# Nanobody edits against a helical face of an HPt domain

The site on this HPt domain-containing protein posed a mixed chemical problem. Its helices presented a hydrophobic patch of leucine and phenylalanine, bordered by acidic side chains and a lysine. A binder had to cover the nonpolar surface without stripping water from those charges and leaving them unpartnered. All structures and binding outcomes described here were computed, not measured.

Target sequence: MEQHYKLIRVRELADNDEEFVATLVGAFLEEVPEDAERLKKAVADKNYFEAYQAAHKMKPTIDLFELGVLDILIEVQDWGKFEKKEMDITNQLHTVLTAVENTVNEMKLDFNL

Starting nanobody: DVQLVESGGGLVNPGGSLRLSCAASGRKVSKIIVGWFRQAPGKEREFVVAIDWQGLTLDAVSLEGRFTISRDNAKNTVYLQINSLRPEDTAVYYCASQKRVSLTISDEASEYDYWGQGTLVTVSS

In silico complex, binder last:
């Protein structure tokens, strides 16, 4: 069962073409972990602009697949966008990275990868 | 395989408008990323605009919003509406599709592997 992500909106956009849905899940597995690592490194390096760009790129995908952390991802994005030097974003980042990791693991099980 | 055929090019006066069509076959336009590029004489191909499978778009900032992409899934066709035409818009316009299904639209021509033959737009001076 889809605990860490949902495919209902993905299926609607794919007109219930399950082969295309599987293709989009494959694209998630190839692209989103790289985005997450980019975001992690940017936050660790206090590269605010890079963190903004990585989080901004992730937003449509996090929303579409309904990982449930869109609002938290926006907090990380805004930390970078507005250079919130006094804010410790560590917990928010961890929440986003954990959601991505859990989603990746669940997708691999659900699609026998 | 995707086959792409452009149409709608021609001669227009400055300030005019034109709508280009890109008829696709082999794949549904709702399941691919389709972009428009242009090539002026003596220049490299330049990204104009693209639309992905979910309807998100990426526009070249330098073109100031004069270029609008749209899609008609029933006709399996993508359109480029060009407004406020200028002489520097004179170019061959190409429709193209990205190599792989991606969650991100690319503005790099090297990421597109299916190309139409092109349609010429000439803006008189």
């Amino acid at each position: 069962m889809e605990q860490h992500y949902k495919l209902i909106r993905v299926r609607e956009l794919a007109d219930n073409d399950e082969e295309f849905v599987a293709t989009l899940v494959g694209a998630f597995l190839e692209e989103v972990p790289e985005d997450a690592e980019r975001l992690k490194k940017a936050v660790a390096d206090k590269n605010y602009f890079e963190a903004y760009q990585a989080a901004h790129k992730m937003k449509p995908t996090i929303d579409l697949f309904e990982l449930g952390v869109l609002d938290i991802l926006i907090e990380v994005q805004d930390w970078g966008k507005f250079e919130k030097k006094e804010m410790d974003i560590t917990n928010q980042l961890h929440t986003v990275l954990t959601a991505v990791e859990n989603t990746v693991n669940e997708m691999k099980l659900d699609f026998n990868l | 395989d995707v086959q792409l055929v452009e149409s709608g090019g021609g001669l227009v006066n400055p300030g005019g408008s034109l709508r280009l069509s890109c008829a696709a076959s082999g794949r549904k336009v709702s399941k691919i990323i389709v972009g428009w590029f242009r090539q002026a004489p003596g220049k490299e191909r330049e990204f104009v605009v693209a639309i992905d499978w979910q309807g998100l778009t990426l526009d070249a900032v330098s073109l100031e919003g004069r270029f609008t992409i749209s899609r008609d899934n029933a006709k399996n066709t993508v359109y480029l509406q060009i407004n406020s035409l200028r002489p520097e818009d004179t170019a061959v316009y190409y429709c193209a599709s990205q190599k792989r299904v991606s969650l991100t639209i690319s503005d790099e021509a090297s990421e597109y592997d299916y190309w139409g033959q092109g349609t010429l737009v000439t803006v008189s001076s």

Residues are numbered sequentially along each chain, not by an antibody scheme. At the start, the binder's CDR1 loop met target Asp17 and Phe20, CDR2 lay on the hydrophobic patch, and CDR3 stretched from that patch to target Glu30, Glu31 and Lys57. Each variant was built from and compared with the template, the best design up to that point.

## p.Trp53Asn

The edit p.Trp53Asn replaced a CDR2 tryptophan that rested against target Leu13, Phe20, Leu24 and Leu64. The modelled interaction got much weaker, and the template was kept. The variant could not be placed reliably on the target. A small, polar amide was probably a poor partner for such a nonpolar surface.

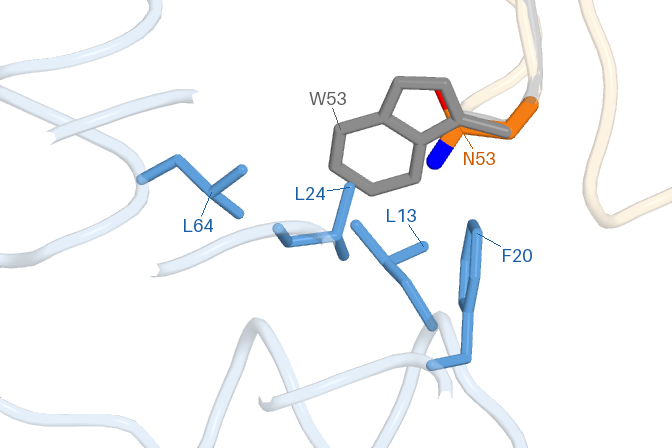
The p.Trp53Asn variant laid onto the template's pose, with the old side chain gray, the new one orange, and target Leu13, Phe20, Leu24 and Leu64 blue. Here and below, any dashes link polar atoms that lie close in one sampled model; the text counts only contacts that most of the models share.

## p.Lys31Ile

In CDR1, p.Lys31Ile changed a lysine that lay against target Phe20 and formed a salt bridge with Asp17. This variant was predicted to bind far more weakly and was dropped. No dependable model of the complex emerged, but a short, branched, uncharged side chain would presumably have left Asp17 without its partner.

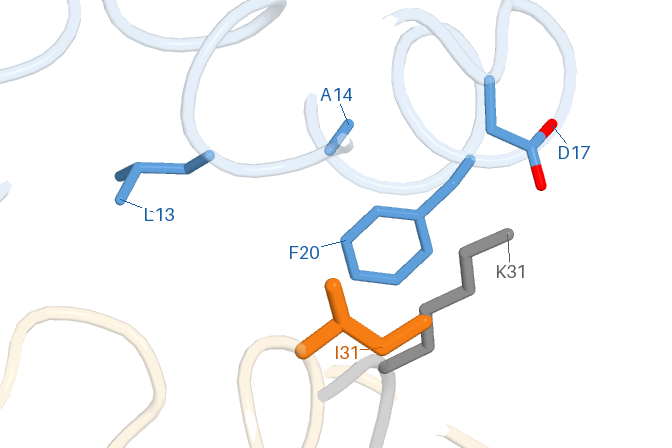
The p.Lys31Ile edit beside target Leu13, Ala14, Asp17 and Phe20.

## p.Lys99Ala

The CDR3 lysine removed by p.Lys99Ala had no consistent contact with the target. Predicted binding was essentially unchanged, so the template stayed. Alanine made no lasting contact either, suggesting that this side chain contributed little to the interface.

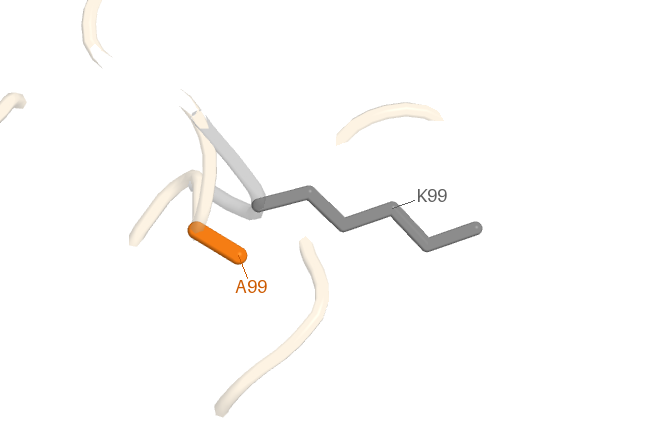
The p.Lys99Ala edit, with no target residue near enough to draw.

## p.Val101Asn, p.Leu103Met and p.Thr104Tyr

This variant combined p.Val101Asn, p.Leu103Met and p.Thr104Tyr in CDR3. Binder Val101 had touched target Phe20 and Thr23, Leu103 had sat among target Ala27, Phe28, Glu31 and Thr61, and Thr104 had hydrogen-bonded to target Lys57.

The modelled interaction got weaker, and the edits were discarded. Asn101 kept only target Thr23, Met103 traded packing against Phe28 and Glu31 for Leu24 and Phe65, and Tyr104 hydrogen-bonded to Asp35 instead of Lys57. The losses may have outweighed the gains, though no single edit could be blamed.

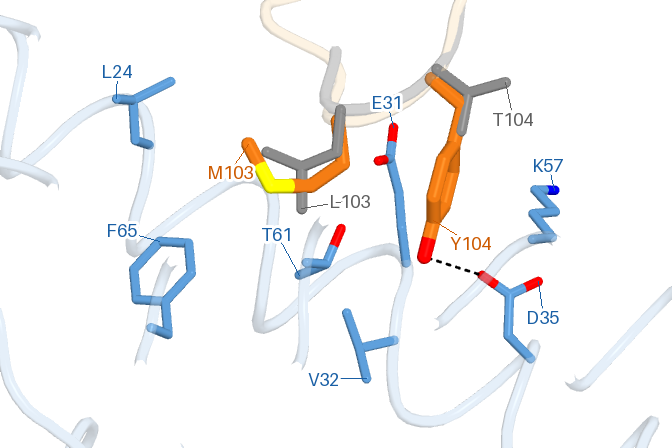
The p.Leu103Met and p.Thr104Tyr edits among target Leu24, Glu31, Asp35, Lys57, Thr61 and Phe65.

## p.Ser102Lys and p.Leu103Gln

The edits p.Ser102Lys and p.Leu103Gln changed neighbouring CDR3 residues that both hydrogen-bonded to target Glu31, the leucine through its backbone while also touching Ala27 and Phe28. The variant was predicted to bind much more weakly and was set aside. Its position on the target was uncertain. A polar glutamine in the leucine's largely nonpolar niche was a plausible cause, but the lysine may have contributed.

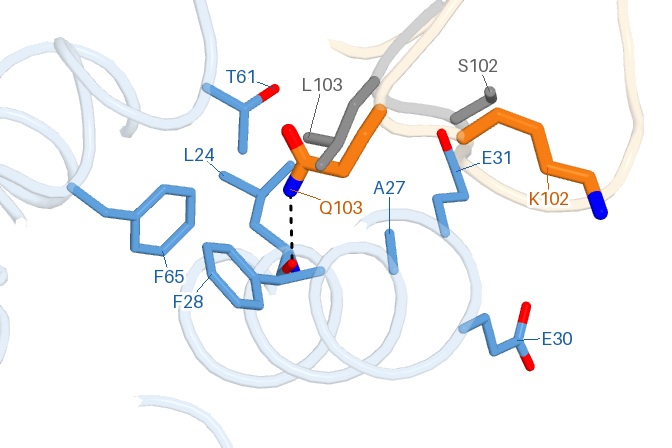
The p.Ser102Lys and p.Leu103Gln edits near target Ala27, Phe28, Glu30 and Glu31.

## p.Ser30Gly

With p.Ser30Gly, CDR1 lost the side chain of a serine that only grazed target Phe20. The modelled interaction stayed about the same, and the template was retained. Glycine grazed Phe20 too, so the hydroxyl apparently added little.

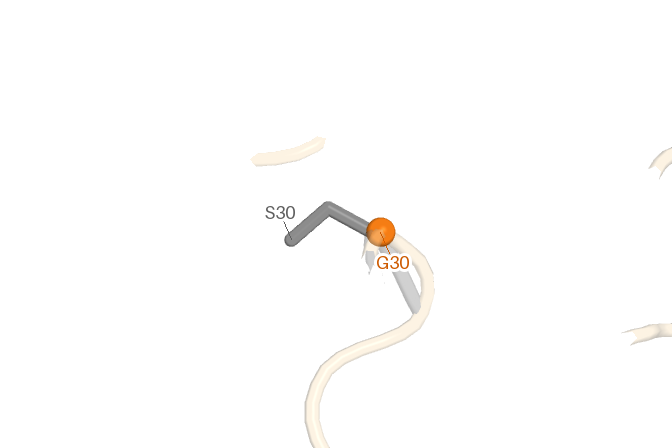
The p.Ser30Gly edit, with no target residue within drawing distance.

## p.Val101Tyr

The edit p.Val101Tyr replaced the CDR3 valine seated against target Phe20 and Thr23. A far weaker modelled interaction followed, and valine stayed. With no trustworthy arrangement of the complex to inspect, the likeliest explanation was that the ring was too large for the space against the helix.

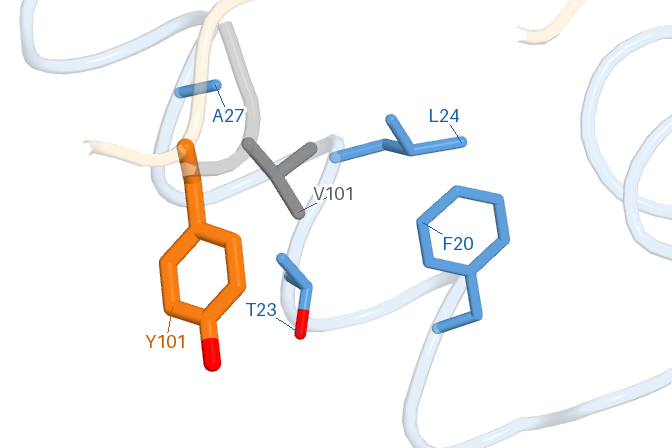
The p.Val101Tyr edit beside target Phe20, Thr23, Leu24 and Ala27.

## p.Leu58Lys and p.Ser102Arg

Here p.Leu58Lys changed a CDR2 residue without steady contacts, and p.Ser102Arg changed the CDR3 serine bonded to target Glu31. The variant was predicted to bind more tightly and became the template.

Arg102 formed salt bridges with target Glu30 and Glu31, while Lys58 found no regular partner. Binder Thr104 gained a hydrogen bond to Glu31, Leu103 exchanged target Thr61 for Phe65, and Lys31 lost its packing against target Asp17 but kept the salt bridge. Arginine's broad, positive guanidinium group suits adjacent carboxylates and was a plausible source of the gain, although the edits were not separated.

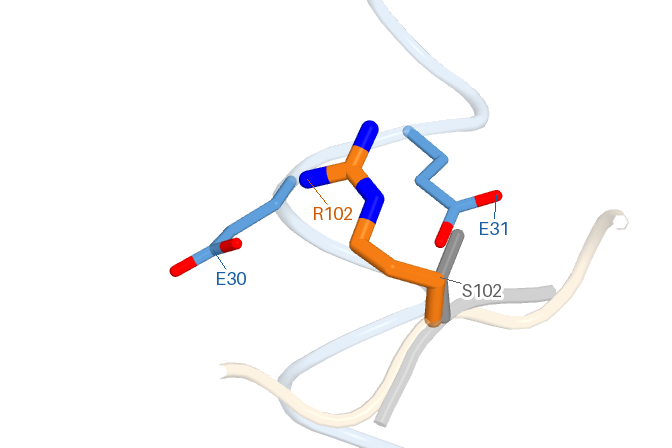
The p.Ser102Arg edit with target Glu30 and Glu31.

## p.Lys31Arg, p.Arg100Lys and p.Asp107Pro

The edits p.Lys31Arg and p.Arg100Lys changed the salt-bridge partners of target Asp17 and Glu30, respectively, while p.Asp107Pro altered a CDR3 residue with no persistent contact. The modelled interaction got stronger, and all three were carried forward.

Arg31 kept its salt bridge, lay against target Asp17 and Phe20, and added a hydrogen bond to the backbone of Ala14. Lys100 both paired with and leaned on Glu30, Pro107 remained unengaged, and binder Leu56 reached target Pro60. Arginine's extra hydrogen-bond donors may have helped, as might losing a negative charge near an acidic site.

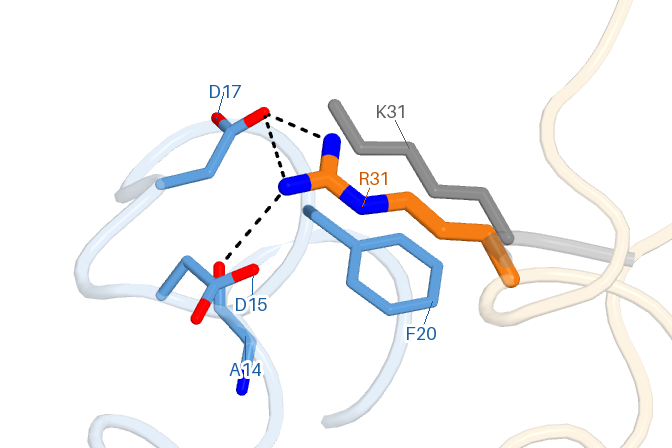
The p.Lys31Arg edit beside target Ala14, Asp15, Asp17 and Phe20.

## p.Arg31Lys, p.Lys100Arg and p.Arg102Ser

Together, p.Arg31Lys, p.Lys100Arg and p.Arg102Ser restored three starting residues. In the template, Arg31 engaged target Ala14, Asp17 and Phe20, Lys100 paired with target Glu30, and Arg102 was now modelled simply resting on target Glu31.

The variant was predicted to bind more weakly and was not kept. The Ala14 bond vanished and Arg100 scarcely reached Glu30. Ser102 hydrogen-bonded to Glu31, but binder Thr104 no longer did, and Leu103 left target Phe65. Since Lys58 and Pro107 were still present, the three basic residues appeared to matter as a group.

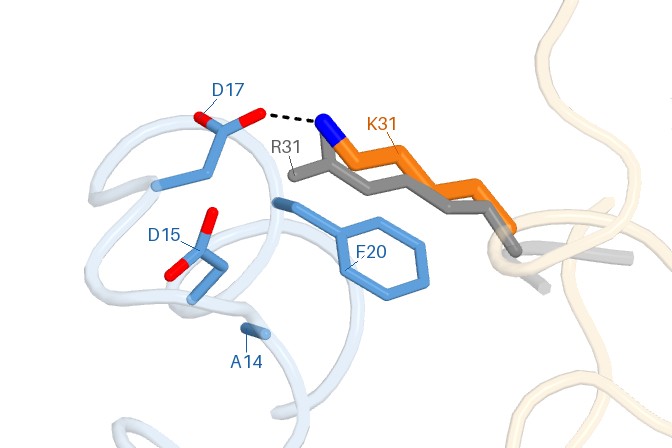
The p.Arg31Lys edit beside target Ala14, Asp15, Asp17 and Phe20.

## p.Thr104Ser

The edit p.Thr104Ser removed a methyl group from the threonine that hydrogen-bonded to target Glu31 and Lys57. Predicted binding hardly moved, and threonine was retained. Serine kept the backbone bond to Glu31 and the bond to Lys57, so the lost side-chain bond to Glu31 and packing against Lys57 seemed dispensable.

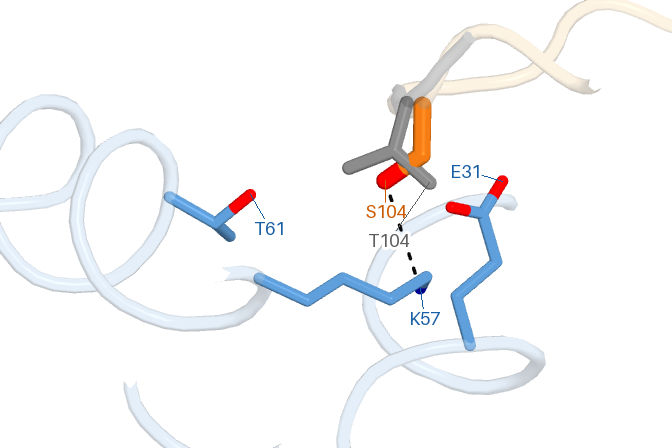
The p.Thr104Ser edit near target Glu31, Lys57 and Thr61.

## p.Lys100Ser and p.Leu103Phe

In this variant, p.Lys100Ser replaced the partner of target Glu30, and p.Leu103Phe replaced the leucine among target Ala27, Phe28, Glu31 and Phe65. The modelled interaction became much weaker, leaving the template in place.

Ser100 lost touch with the target, whereas Phe103 kept the leucine's contacts and added target Leu24 and Thr61. The missing salt bridge, crowding by the ring, or both could have been responsible. Touching more residues did not guarantee a better design.

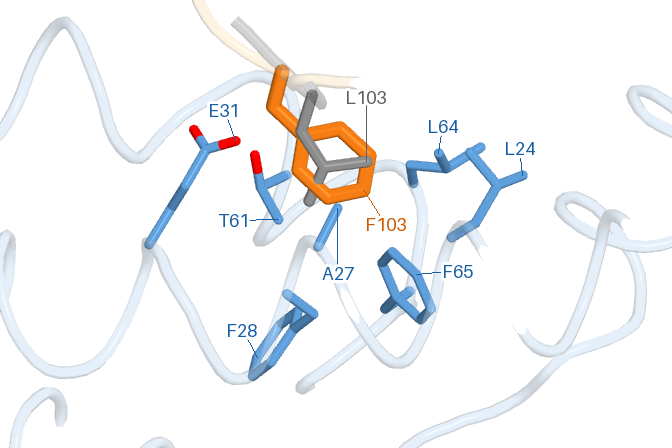
The p.Leu103Phe edit among target Leu24, Ala27, Phe28, Glu31, Thr61 and Phe65.

## p.Arg102Tyr and p.Thr104Asp

The edits p.Arg102Tyr and p.Thr104Asp changed the arginine lying on target Glu31 and the threonine bonded to Glu31 and Lys57. Weaker binding was predicted, and neither was adopted. Tyr102 only brushed Glu31, Asp104 touched Lys57 without the threonine's hydrogen bonds, and binder Leu103 lost target Phe65. Removing a positive charge and adding a negative one probably suited the neighbouring glutamates poorly.

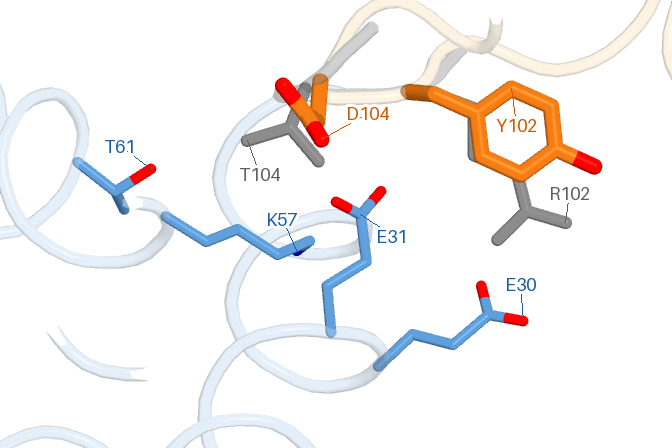
The p.Arg102Tyr and p.Thr104Asp edits with target Glu30, Glu31, Lys57 and Thr61.

## p.Trp53Leu

In CDR2, p.Trp53Leu replaced the tryptophan covering target Leu13, Phe20, Leu24 and Leu64. The variant was predicted to bind far more tightly and became the template.

Leu53 touched only Leu13 and Phe20, while binder Gln54 settled against Leu64. These contacts alone did not explain so large a gain. Leucine may have let the loop sit more comfortably while keeping the hydrophobic character that asparagine lacked.

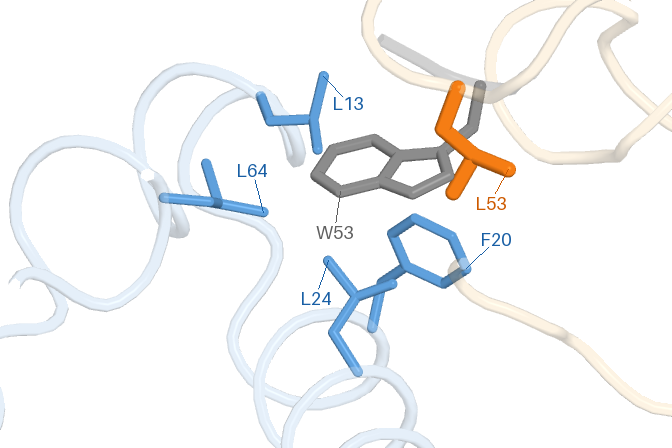
The p.Trp53Leu edit with target Leu13, Phe20, Leu24 and Leu64.

## p.Gln54Trp

The edit p.Gln54Trp changed the CDR2 glutamine now lying against target Leu64. The modelled interaction weakened, so glutamine remained. Tryptophan kept Leu64 and also reached target Pro60, leaving the loss unexplained by contacts. Its bulk may have disturbed the seating of the loop.

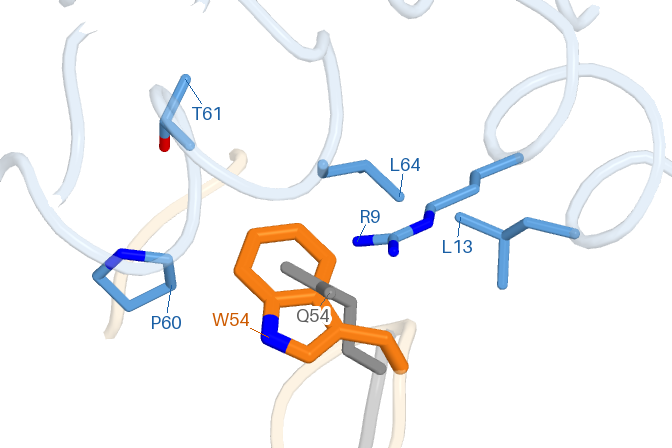
The p.Gln54Trp edit near target Arg9, Leu13, Pro60, Thr61 and Leu64.

## p.Arg31Phe, p.Leu53Ile and p.Lys100Phe

The edits p.Arg31Phe and p.Lys100Phe replaced the residues paired with target Asp17 and Glu30, and p.Leu53Ile changed the leucine on target Leu13 and Phe20. This variant was predicted to bind more weakly and was dropped.

Phe31 touched target Ala14 and Phe20 but made no polar bonds, Phe100 had no stable contact, and Ile53 exchanged Phe20 for target Leu24. The lost salt bridges were a likely cost, though the effect of isoleucine could not be separated.

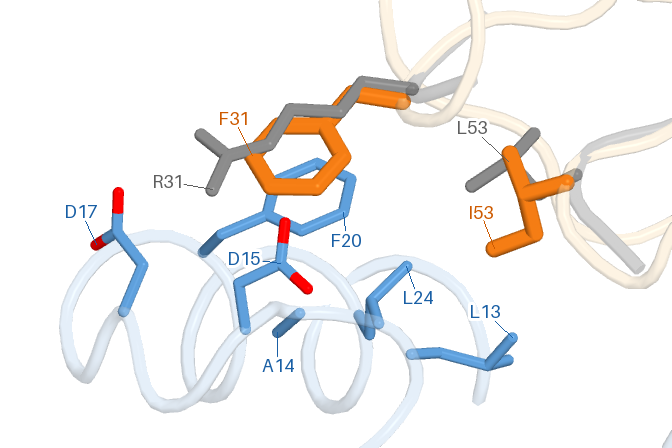
The p.Arg31Phe and p.Leu53Ile edits among target Leu13, Ala14, Asp17, Phe20 and Leu24.

## p.Arg31Asn, p.Gln54Phe and p.Leu103Ile

Every CDR changed with p.Arg31Asn, p.Gln54Phe and p.Leu103Ile. The arginine had engaged target Ala14, Asp17 and Phe20, the glutamine Leu64, and the leucine Ala27, Phe28, Glu31 and Phe65. The modelled interaction got far weaker, and the template stood.

Asn31 retained only Phe20, Phe54 gained no new partner, and Ile103 packed against just target Ala27 and Thr61. Binder Leu56 and Arg102 also lost target Pro60 and Glu31, respectively. Lost charge pairing and altered side-chain shapes probably combined to loosen the whole interface.

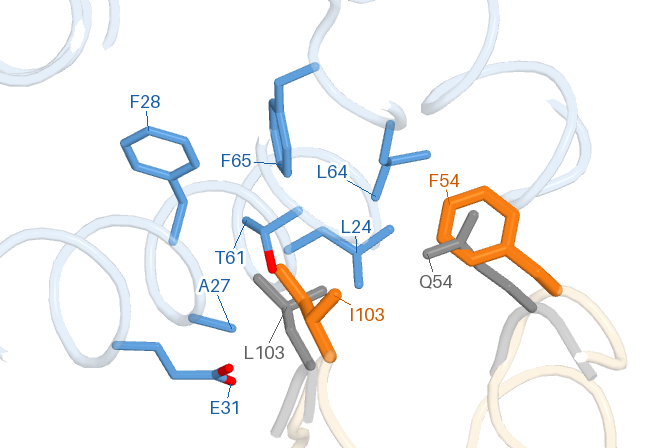
The p.Gln54Phe and p.Leu103Ile edits near target Ala27, Phe28, Thr61, Leu64 and Phe65.

## p.Arg102Lys, p.Leu103His and p.Thr104Gln

The edits p.Arg102Lys, p.Leu103His and p.Thr104Gln rewrote a stretch of CDR3. In this template the arginine bridged target Glu30 and Glu31, the leucine filled the niche by Phe28 and Phe65, and the threonine bonded to Glu31 and Lys57. Predicted binding was about equal, and the template was kept.

Lys102 touched Glu31 without salt bridges, and binder Lys100 stopped leaning on Glu30. However, His103 still reached Phe65 and hydrogen-bonded to the backbone of target Leu24, while Gln104 bonded to target Asp35 and the backbone of Lys57. The new bonds may have offset the losses.

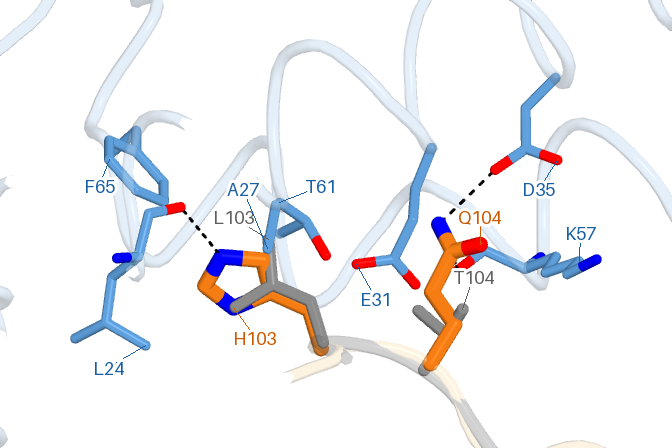
The p.Leu103His and p.Thr104Gln edits among target Leu24, Glu31, Asp35, Lys57 and Phe65.

## The resulting design

The best design was the template established by p.Trp53Leu, which also carried p.Lys31Arg, p.Leu58Lys, p.Arg100Lys, p.Ser102Arg and p.Asp107Pro. It was predicted to bind far more tightly than the starting nanobody, with a confidently modelled interface.

Final sequence: DVQLVESGGGLVNPGGSLRLSCAASGRKVSRIIVGWFRQAPGKEREFVVAIDLQGLTKDAVSLEGRFTISRDNAKNTVYLQINSLRPEDTAVYYCASQKKVRLTISPEASEYDYWGQGTLVTVSS

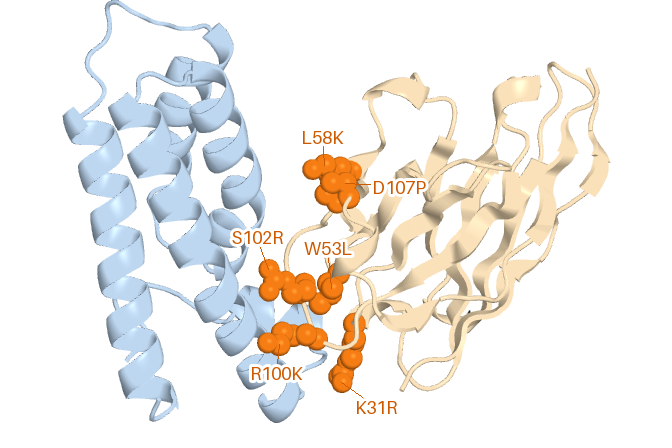
The whole final complex, with the target pale blue, the binder pale orange and side chains that differ from the start as orange spheres.

## What this target wanted from a binder

The predictions favored moderately sized hydrophobic residues on the nonpolar patch: binder Leu53 on target Leu13 and Phe20, Val101 on target Phe20 and Thr23, and Leu103 by target Phe28 and Phe65. The evidence was clearest at position 53, where leucine alone gave a large gain. Histidine was tolerated at 103 when its neighbours changed too.

Along the acidic border, they favored long, positive side chains, with binder Arg31 at target Asp17, and Lys100 and Arg102 at target Glu30 and Glu31, although this evidence came mostly from combined edits. Binder position 104 suited a neutral hydrogen-bonding residue such as threonine or serine, and trimming positions 30 and 99 made little difference.

The single edits argued against asparagine at binder position 53, isoleucine at 31, tyrosine at 101 and tryptophan at 54. Combinations that removed a positive charge from 31, 100 or 102 were all predicted to bind more weakly. Overall, the models favored a compact hydrophobic fit flanked by paired charges over added aromatic bulk.